# Fitting an antibody Fv to a Thiomonas PIN domain protein

The starting design is an antibody Fv that sits against a largely helical surface of its target, a PIN domain-containing protein from an unclassified Thiomonas. All structures here, and all verdicts on whether binding rises, falls or holds, are computed rather than measured.

Target sequence: MSEGWVLDSNVVLDWLVFNDASMHEPAARLRAGHARWLICPAMRVELEDVVTRPAFARRGDFGAALRALFDTRAQLLADPTTDARLRCRDVDDQVFVDLALQHRAALLLTRDRALLELAPQAAARGLRIARPDALAPIR

Starting design: VH: EVQLQQSGPELVKPGASVKISCKASGYTFTDDFMNWVKQSHGKNLEWIGLILPGFRYIRYNQKFKGKATLTVDKSSRTAYMELLSLTSEDSAVYYCARAHTLMGAFDVWGAGTTVTVSS VL: DIQMTQTTSSLSASLGDRVTISCRASQDINENLHWYQQKPDGTVNLLIFYADYLESGVPSRFSGSGSGTDYSLTISNLEQEDIATYFCQQSYSFPLTFGGGTKLEIK

Modelled complex:
């Protein structure tokens, strides 16, 4: 059985574009099938928009890489309902916490302070909100 | 034609904060990363972090987390860096610099802003 | 973090000389290496990007070479305007890091 994970957009960029070391352990677990990456159309649109901006496009075709990653590692769900059970002070981040709670994800990975501030309240609802490097293997 | 205009020198007291500006012209501000670099004693260059205007992507050198805060104002095409809880070790010249391509070179630099923290 | 080392901190040469400035990375950076010139007035200009590409408007007497961990900036036929400090910088991984600089003086 694999648990559901939600990744905010910047964490996906750290994974796909920057090959950031903080994402090495999370990515390995996703590749191994130990977790399922949950996404929705709003999240996909945001990521596709940002990776096609000129700074990214001049470096490489990240749109194709992102689509391949979605096709192989993601479970596409419907956009979450607007009945938020846990309010994020940054409206642009609300979709991540809403998707995670509505689909009973185990983990929301983020570096965003607005999302991390919700960690105690999310934990009471069975959702861990953490930075990517918090998953580093103990061994 | 591409220019980065930085705010003028700052003389500040320990414990205070300062906000440095970098106004961009001659290109589409939201297309490129804005970087910040510290130069201590006219020698060592240290990358502070970057921000992509319009998307909220911000990345800091771990050394400067909690010290520096990067923001932008898209309407005025201006990037900002705020330095908190200043000490004499923060006295330096601070540059903004554009990277035209992801993980690319810094092809345009501002003239630098000197921050002096007096004891 | 990737450490960038320029072992020569200061260099003195004559007009017309050929000078080579070295830069070593603590790991393979796959030619994600850039060279900057800082003039005495503090002005910073990009000279070379991705190891060996000459930035537009930079004189052809500047060239870059290297791969893996070892990189060089070569200035042929030195001119008075080349008085500056030269920095290498890697863009392979975060945090972005600079070499310590090599100050060039002309006798």
């Amino acid at each position: 059985m694999s648990e559901g994970w939600v990744l905010d957009s910047n964490v996906v960029l750290d994974w796909l574009v920057f090959n950031d070391a903080s994402m090495h352990e999370p990515a390995a677990r996703l590749r191994a099938g130990h977790a399922r990456w949950l996404i929705c159309p709003a999240m996909r649109v945001e990521l596709e928009d940002v990776v096609t901006r000129p700074a990214f496009a001049r470096r490489g075709d990240f749109g194709a890489a992102l689509r391949a990653l979605f096709d192989t590692r993601a479970q596409l769900l419907a956009d979450p309902t607007t009945d938020a059970r846990l309010r994020c002070r940054d409206v642009d981040d609300q979709v991540f916490v809403d998707l995670a709670l509505q689909h009973r994800a185990a983990l929301l990975l983020t570096r965003d302070r607005a999302l991390l501030e919700l960690a105690p309240q999310a934990a009471a609802r069975g959702l861990r909100i953490a930075r990517p490097d918090a998953l580093a293997p103990i061994r | 034609e591409v220019q980065l205009q930085q705010s003028g020198p700052e003389l500040v007291k320990p414990g205070a904060s300062v906000k440095i500006s970098c106004k961009a012209s001659g290109y589409t501000f939201t297309d490129d990363f804005m970087n910040w670099v510290k130069q201590s004693h006219g020698k060592n260059l240290e990358w502070i972090g970057l921000i992509l205007p319009g998307f909220r992507y911000i990345r800091y050198n771990q050394k400067f987390k909690g010290k520096a805060t990067l923001t932008v104002d898209k309407s005025s095409r201006t990037a900002y860096m705020e330095l908190l809880s200043l000490t004499s070790e923060d006295s330096a010249v601070y540059y903004c610099a554009r990277a035209h391509t992801l993980m690319g070179a810094f092809d345009v630099w501002g003239a630098g802003t000197t921050v002096t923290v007096s004891s | 973090d990737i450490q960038m080392t320029q072992t020569t901190s200061s260099l003195s040469a004559s007009l017309g000389d050929r000078v080579t400035i070295s830069c070593r990375a603590s790991q393979d950076i796959n030619e994600n290496l850039h060279w900057y010139q800082q003039k005495p007035d503090g002005t910073v200009n990009l000279l070379i990007f991705y190891a060996d590409y000459l930035e537009s408007g930079v004189p052809s007497r500047f060239s870059g070479s290297g791969s893996g961990t070892d990189y060089s900036l070569t200035i042929s036929n030195l001119e008075q305007e080349d008085i500056a400090t030269y920095f290498c910088q890697q863009s392979y991984s975060f945090p972005l890091t600079f070499g310590g600089g090599t100050k060039l003086e002309i006798k």

Numbering runs sequentially along each chain. Binder residues are marked heavy or light, and the partners they touch belong to the target.

In CDR-H2, heavy F55 and Y57 lie against target L13 and its neighbours, while heavy R56 and R59 pair with acidic side chains. Heavy D32 in CDR-H1 pairs with target R58, and heavy L102 in CDR-H3 nestles among target V17, F18, F56, R59 and F62. Each candidate modifies the working design, meaning the best so far.

## Candidate 1

What happens to binding with heavy L52→D + heavy G54→V + light Y50→I + light F94→L? Heavy L52 rests on target F56, heavy G54 grazes target R53, and light F94 meets target F18. Light Y50 has no regular partner.

Prediction: Binding probably deteriorates sharply, and no reliable pose emerges. Placing a charge against an aromatic ring may contribute.

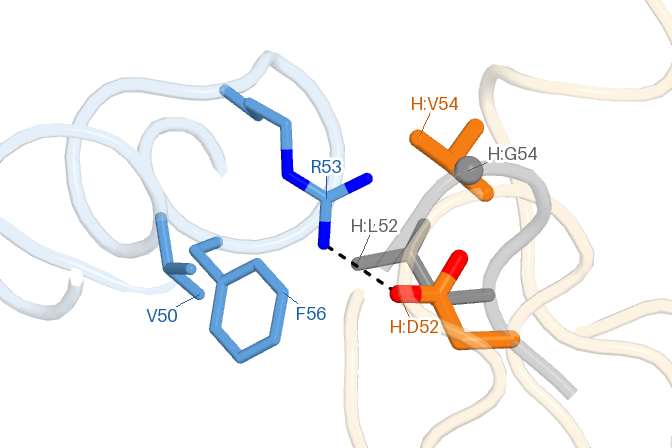
Heavy L52→D + heavy G54→V near target V50, R53 and F56, with old side chains gray, new ones orange and target residues blue. In every panel, a dashed line is a polar contact in that particular model; the text follows the consensus of the predictions, so the two can differ.

## Candidate 2

Would the Fv be predicted to bind better or worse after heavy T101→S + light F94→L? The existing residues touch target R58 and F18, respectively.

Prediction: Worse, apparently. Both contacts survive, but heavy D31 loses its backbone hydrogen bond to target A55. The smaller side chains may fit less snugly.

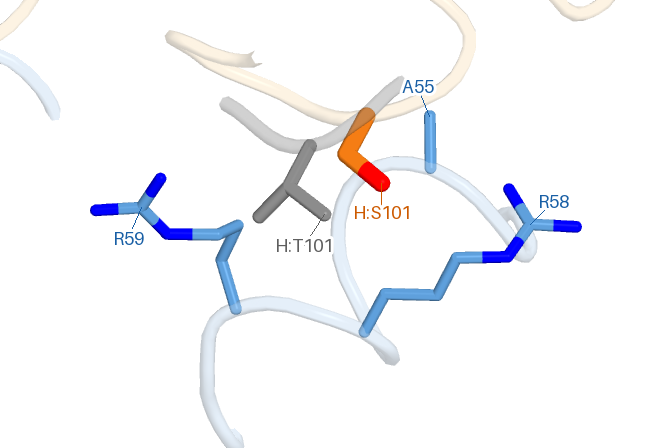
Heavy T101→S beside target A55, R58 and R59.

## Candidate 3

Might the heavy D31→R + heavy F55→I + light N32→S + light F94→H variant be expected to bind more poorly? Heavy D31 touches target P54 and A55, heavy F55 covers target L13, E46, V50 and R53, and light F94 meets target F18. Light N32 makes no lasting contact.

Prediction: Yes, much poorer binding is expected, with no dependable pose. Lost hydrophobic packing and a new positive charge near target arginines are possible causes.

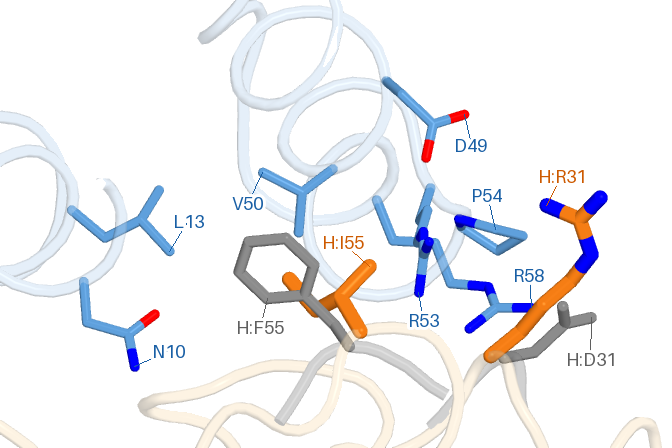
Heavy F55→I + heavy D31→R near target L13, V50, R53 and P54.

## Candidate 4

Would heavy T101→E + heavy M103→Y + heavy F106→M + light Y53→K hurt the binder's modelled grip? Heavy T101 leans on target R58 and heavy M103 on target F18, while the others lack regular partners.

Prediction: No, it should improve it, and this becomes the working design. Heavy Y103 lies against target F18, heavy E101 just brushes target R59, and the others stay out of contact. Aromatic packing and an acid near arginines may help, though no substitution can be credited alone.

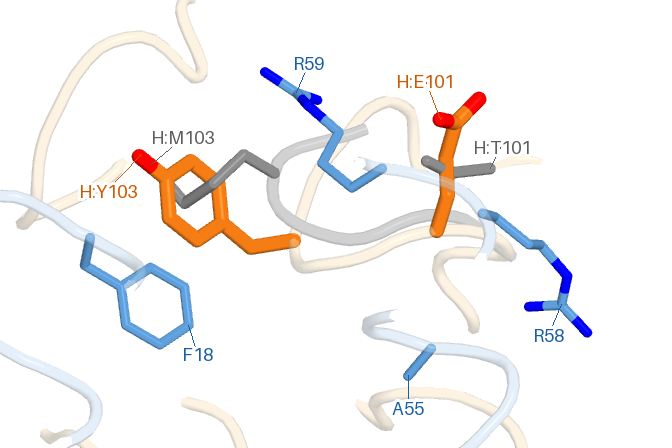
Heavy M103→Y + heavy T101→E beside target F18, R58 and R59.

## Candidate 5

Does heavy Y57→F + heavy E101→I reduce predicted binding? Heavy Y57 sits against target N10, L13 and F18 and hydrogen-bonds to target D14. Heavy E101 skims target R59.

Prediction: Yes, modelled binding falls greatly. Heavy F57 keeps the ring contacts but has no hydroxyl for target D14, and heavy I101 finds no partner. Heavy R59 gains a backbone partner in target N10 but loses its salt bridge to target D20. Disruption of this polar network probably contributes.

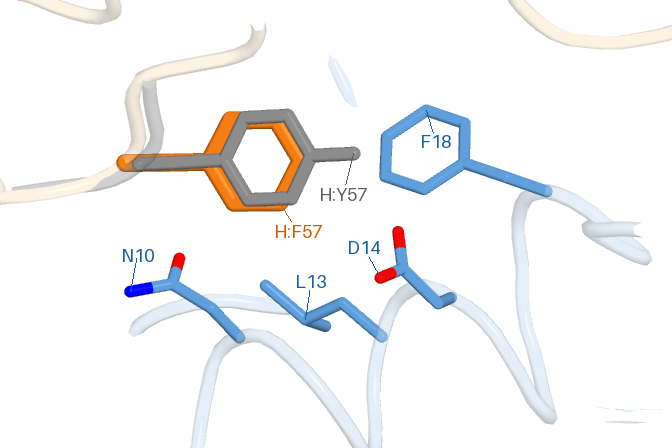
Heavy Y57→F among target N10, L13, D14 and F18.

## Candidate 6

Would you keep or drop heavy D31→Y + heavy F33→W + heavy G54→K + heavy Y103→R? Heavy D31 and F33 line target P54 through F56, the heavy G54 backbone now hydrogen-bonds to target R53, and heavy Y103 touches target F18.

Prediction: Drop it; binding is expected to suffer badly. The pose shifts, and although heavy K54 pairs with target E46, salt bridges to target R58 and D14 disappear. Heavy R103 lands near target R59, where repulsion may add to the cost of fitting bulkier residues.

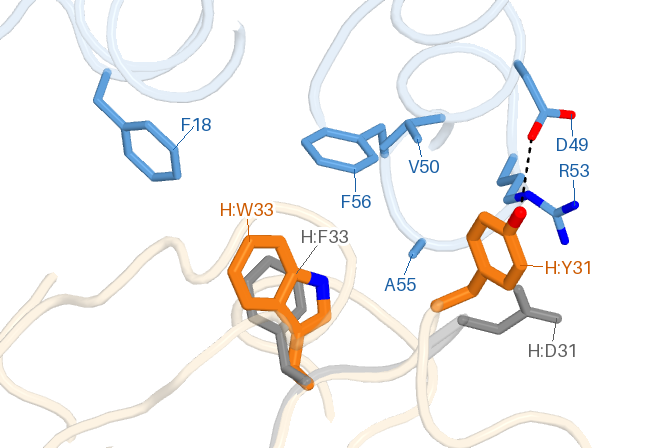
Heavy D31→Y + heavy F33→W near target V50, R53, A55 and F56.

## Candidate 7

What happens to binding with heavy R56→K + heavy Y57→V? Heavy R56 forms salt bridges with target D92 and D93, while heavy Y57 engages target N10, L13, D14 and F18.

Prediction: Binding probably weakens severely. Heavy K56 pairs with target D90 instead, and heavy V57 retains only target L13 and F18. Preserving charge and hydrophobicity seems insufficient without the original shapes and hydrogen-bonding groups.

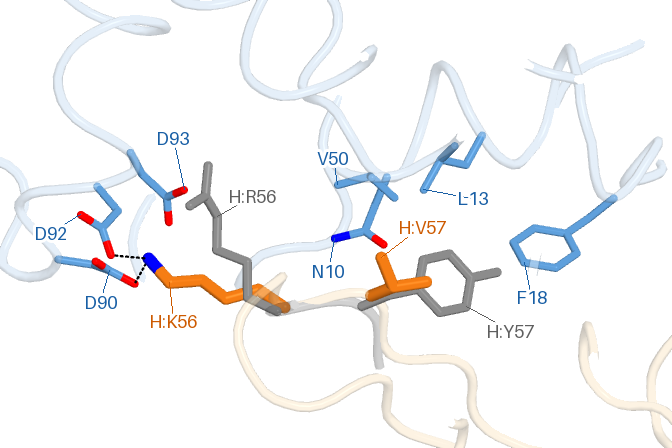
Heavy R56→K + heavy Y57→V near target L13, F18, D90, D92 and D93.

## Candidate 8

Would predicted binding be better or worse after heavy H100→R + heavy L102→V? The heavy H100 backbone hydrogen-bonds to target R58, and heavy L102 contacts target V17, F18, F56 and R59.

Prediction: Better, by computation, so both substitutions are carried forward. Heavy V102 keeps those neighbours and adds a backbone hydrogen bond with target A55. Heavy R100 keeps its bond and also lies against target R58, while light N32 bonds to target R59. A closer fit may outweigh repulsion between the arginines.

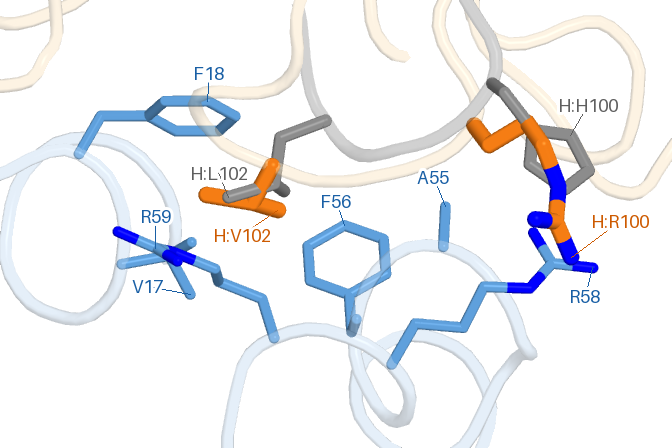
Heavy L102→V + heavy H100→R beside target V17, F18, A55, F56 and R58.

## Candidate 9

Might the heavy L52→I + heavy Y57→M + heavy R59→Y + heavy E101→V variant be expected to bind more poorly? Heavy L52 touches target F56, heavy Y57 bonds to target D14, heavy R59 pairs with target D14 and D20, and heavy E101 rests on target R59.

Prediction: Yes, far poorer binding is expected, and the pose is uncertain. Removing the hydroxyl and the positive charge that engage target D14 is a plausible cause.

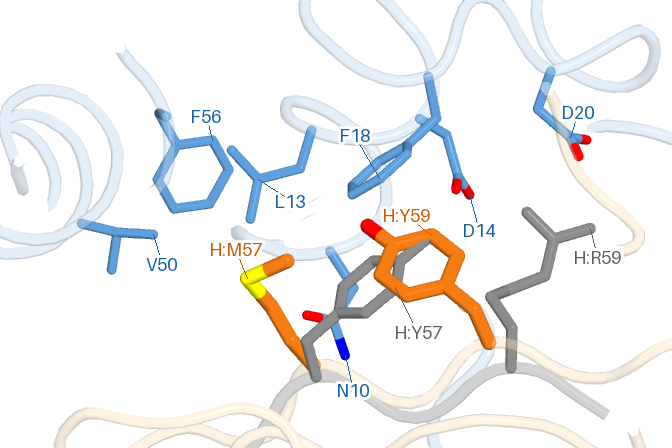
Heavy Y57→M + heavy R59→Y near target L13, D14, F18 and D20.

## Candidate 10

Would heavy Y57→F + heavy R100→N + heavy E101→V + light F94→Y hurt the modelled grip? In that order, the present residues have partners including target D14, R58, R59 and F18.

Prediction: Yes, it should weaken greatly. No trustworthy pose is available to explain why, but this candidate shares with candidate 5 the loss of the heavy Y57 hydroxyl and the heavy E101 charge.

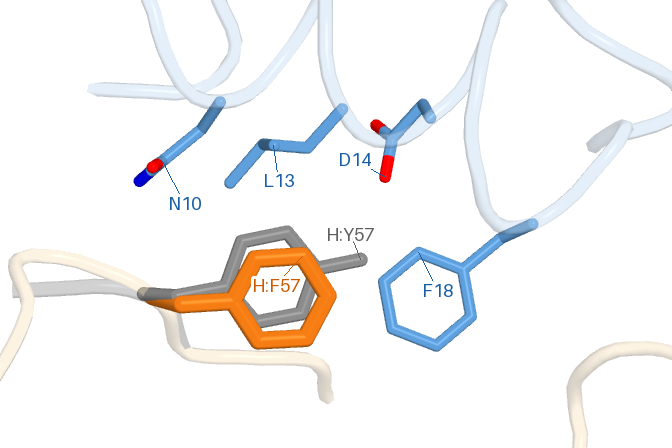
Heavy Y57→F beside target N10, L13, D14 and F18.

## Candidate 11

Does heavy F33→M + heavy R56→Y reduce predicted binding? Heavy F33 touches target F18, A55 and F56. Heavy R56 now pairs with target E46 and D93 and hydrogen-bonds to target N10 and D92.

Prediction: Yes, computed binding drops. Heavy M33 only grazes target A55, and heavy Y56 scarcely reaches target N10. A neutral ring probably suits the acidic patch poorly, and methionine seems not to replace the aromatic packing.

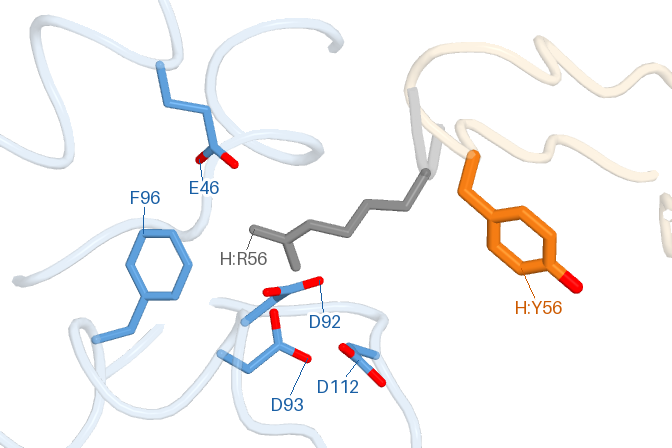
Heavy R56→Y near target E46, D92, D93 and D112.

## Candidate 12

Would you keep or drop heavy R59→E + heavy V102→L? Heavy R59 bridges to target D14 and D20, and heavy V102 sits among target V17, F18, A55, F56 and R59.

Prediction: Drop it; predicted binding suffers severely, with no settled pose. Leucine was accommodated in earlier designs, so suspicion falls mainly on placing glutamate beside the target's aspartates.

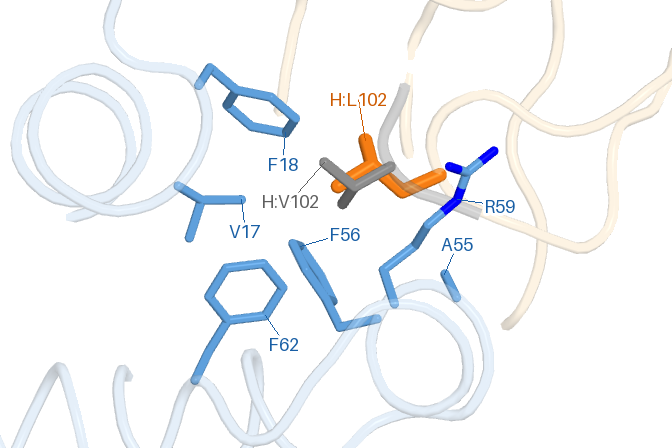
Heavy V102→L among target V17, F18, F56, R59 and F62.

## Candidate 13

What happens to binding with heavy D31→I + heavy Y57→S? Heavy D31 rests on target P54, while heavy Y57 spans target N10, L13, D14 and F18.

Prediction: Binding probably falls steeply, and the Fv cannot be placed with confidence. Serine has a hydroxyl but likely lacks the reach and packing surface of tyrosine.

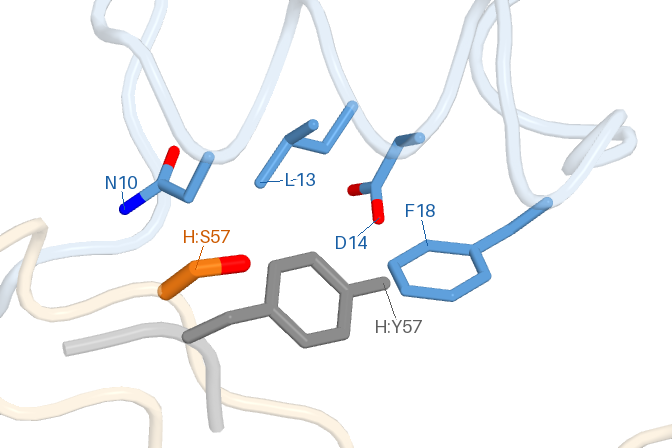
Heavy Y57→S beside target N10, L13, D14 and F18.

## Candidate 14

Would the Fv be predicted to bind better or worse after heavy F55→T + heavy R59→V? Heavy F55 covers target L13, E46, V50 and R53, and heavy R59 pairs with target D14 and D20.

Prediction: Worse, it appears. Heavy T55 keeps only target V50 and R53, heavy V59 loses touch, and heavy Y57 no longer bonds to target D14. New contacts elsewhere, including a restored backbone bond between heavy D31 and target A55, may cushion the loss.

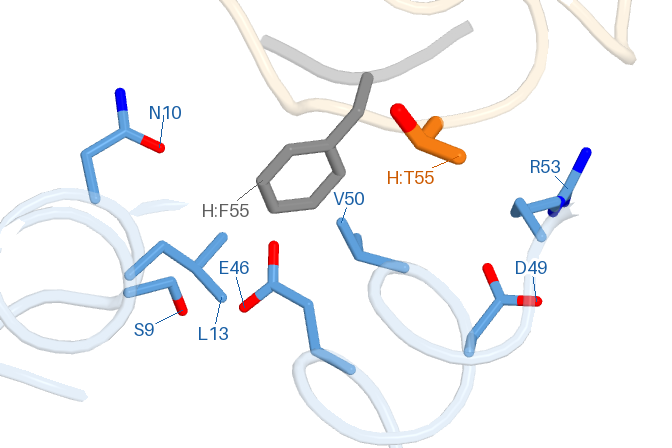
Heavy F55→T near target L13, E46, V50 and R53.

## Candidate 15

Might the heavy G54→S + heavy Y57→V + heavy Y103→F + light Y50→M variant be expected to bind more poorly? The heavy residues hydrogen-bond to target R53, D14 and the V17 backbone, respectively, and light Y50 now leans on target R59.

Prediction: Yes, much weaker binding is expected, without a credible pose. Losing the hydrogen-bonding hydroxyls of both heavy tyrosines may be part of the reason.

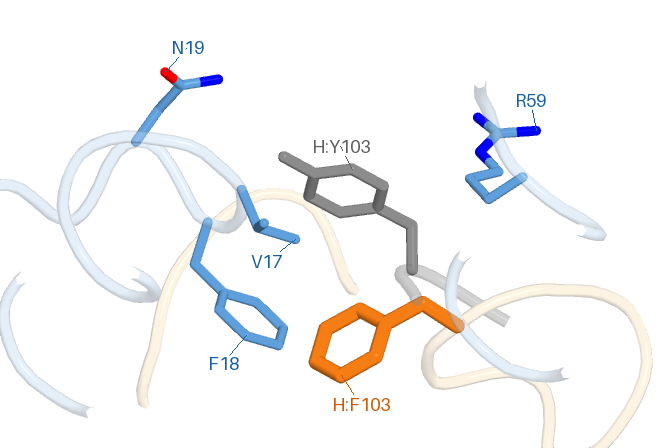
Heavy Y103→F beside target V17, F18, N19 and R59.

## Candidate 16

Would heavy F55→Y + heavy R56→Q + heavy Y57→L + heavy R59→S hurt the modelled grip? The existing rings lie against target L13 and its neighbours, while the arginines pair with target E46, D93, D14 and D20.

Prediction: Yes, it should loosen drastically. Heavy Y55 bonds to target D49, heavy L57 and S59 touch target F18, and heavy Q56 merely brushes target N10. These contacts evidently cannot replace the lost salt bridges and the hydrogen bond to target D14.

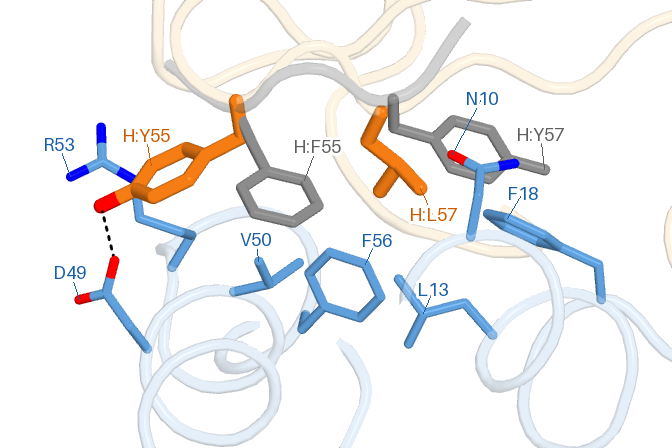
Heavy F55→Y + heavy Y57→L near target L13, F18, D49, V50 and F56.

## Candidate 17

Does heavy A99→Q + heavy A105→G reduce predicted binding? Both alanines sit in CDR-H3 without consistently touching the target.

Prediction: No, modelled binding increases, and this becomes the working design. Neither new residue has a regular partner. Heavy V102 gains contact with target F62, while heavy F33 and Y103 stop packing against target F18 and light N32 loses its bond to target R59. The contacts do not explain the gain, though altered loop shape might.

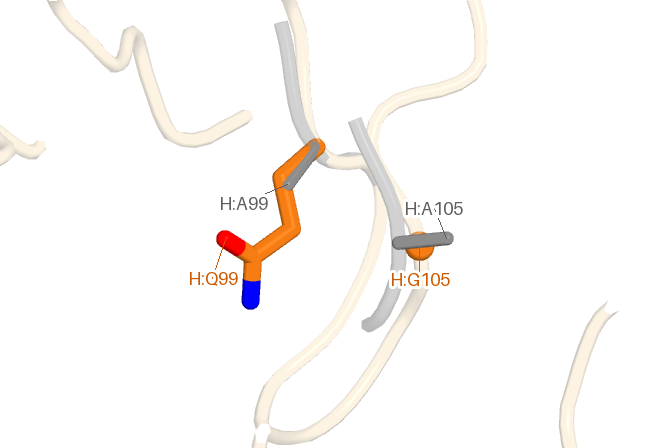
Heavy A99→Q + heavy A105→G, with no target residue near enough to draw.

## Which design comes out best?

Candidate 17 does, with far better predicted binding than the start and a confidently modelled interface. It combines candidates 4, 8 and 17, carrying heavy A99→Q + H100→R + T101→E + L102→V + M103→Y + A105→G + F106→M, together with light Y53→K.

Final design: VH: EVQLQQSGPELVKPGASVKISCKASGYTFTDDFMNWVKQSHGKNLEWIGLILPGFRYIRYNQKFKGKATLTVDKSSRTAYMELLSLTSEDSAVYYCARQREVYGGMDVWGAGTTVTVSS VL: DIQMTQTTSSLSASLGDRVTISCRASQDINENLHWYQQKPDGTVNLLIFYADKLESGVPSRFSGSGSGTDYSLTISNLEQEDIATYFCQQSYSFPLTFGGGTKLEIK

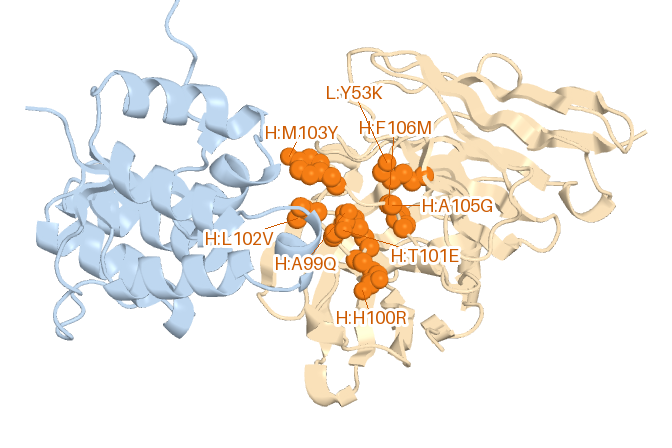
The whole final complex, with the target pale blue, the binder pale orange and side chains that differ from the start as orange spheres.

## What does this target want from a binder?

Substitutions always came in groups, so preferences at single positions are inferences.

The predictions favor preserving CDR-H2. Heavy R56 suits the acidic patch around target D90 and D92, and heavy R59 suits target D14 and D20. Heavy F55 offers a broad ring to target L13 and V50. Heavy Y57 combines ring packing with a hydroxyl for target D14, and every candidate replacing it fares far worse.

They also favor hydrophobic cover for target F18 and F56, supplied by heavy F33, L52 and V102 and light F94. CDR-H3 has the most room for adjustment, as every predicted gain includes changes there. Its favored form has a compact heavy V102, heavy R100 and E101 against target R58 and R59, and heavy Y103 hydrogen-bonding to the target backbone.

The predictions argue against removing or reversing the CDR-H2 positive charges, shrinking that loop's rings, dropping the heavy Y57 hydroxyl, or crowding heavy positions 31, 33 and 54 with larger side chains.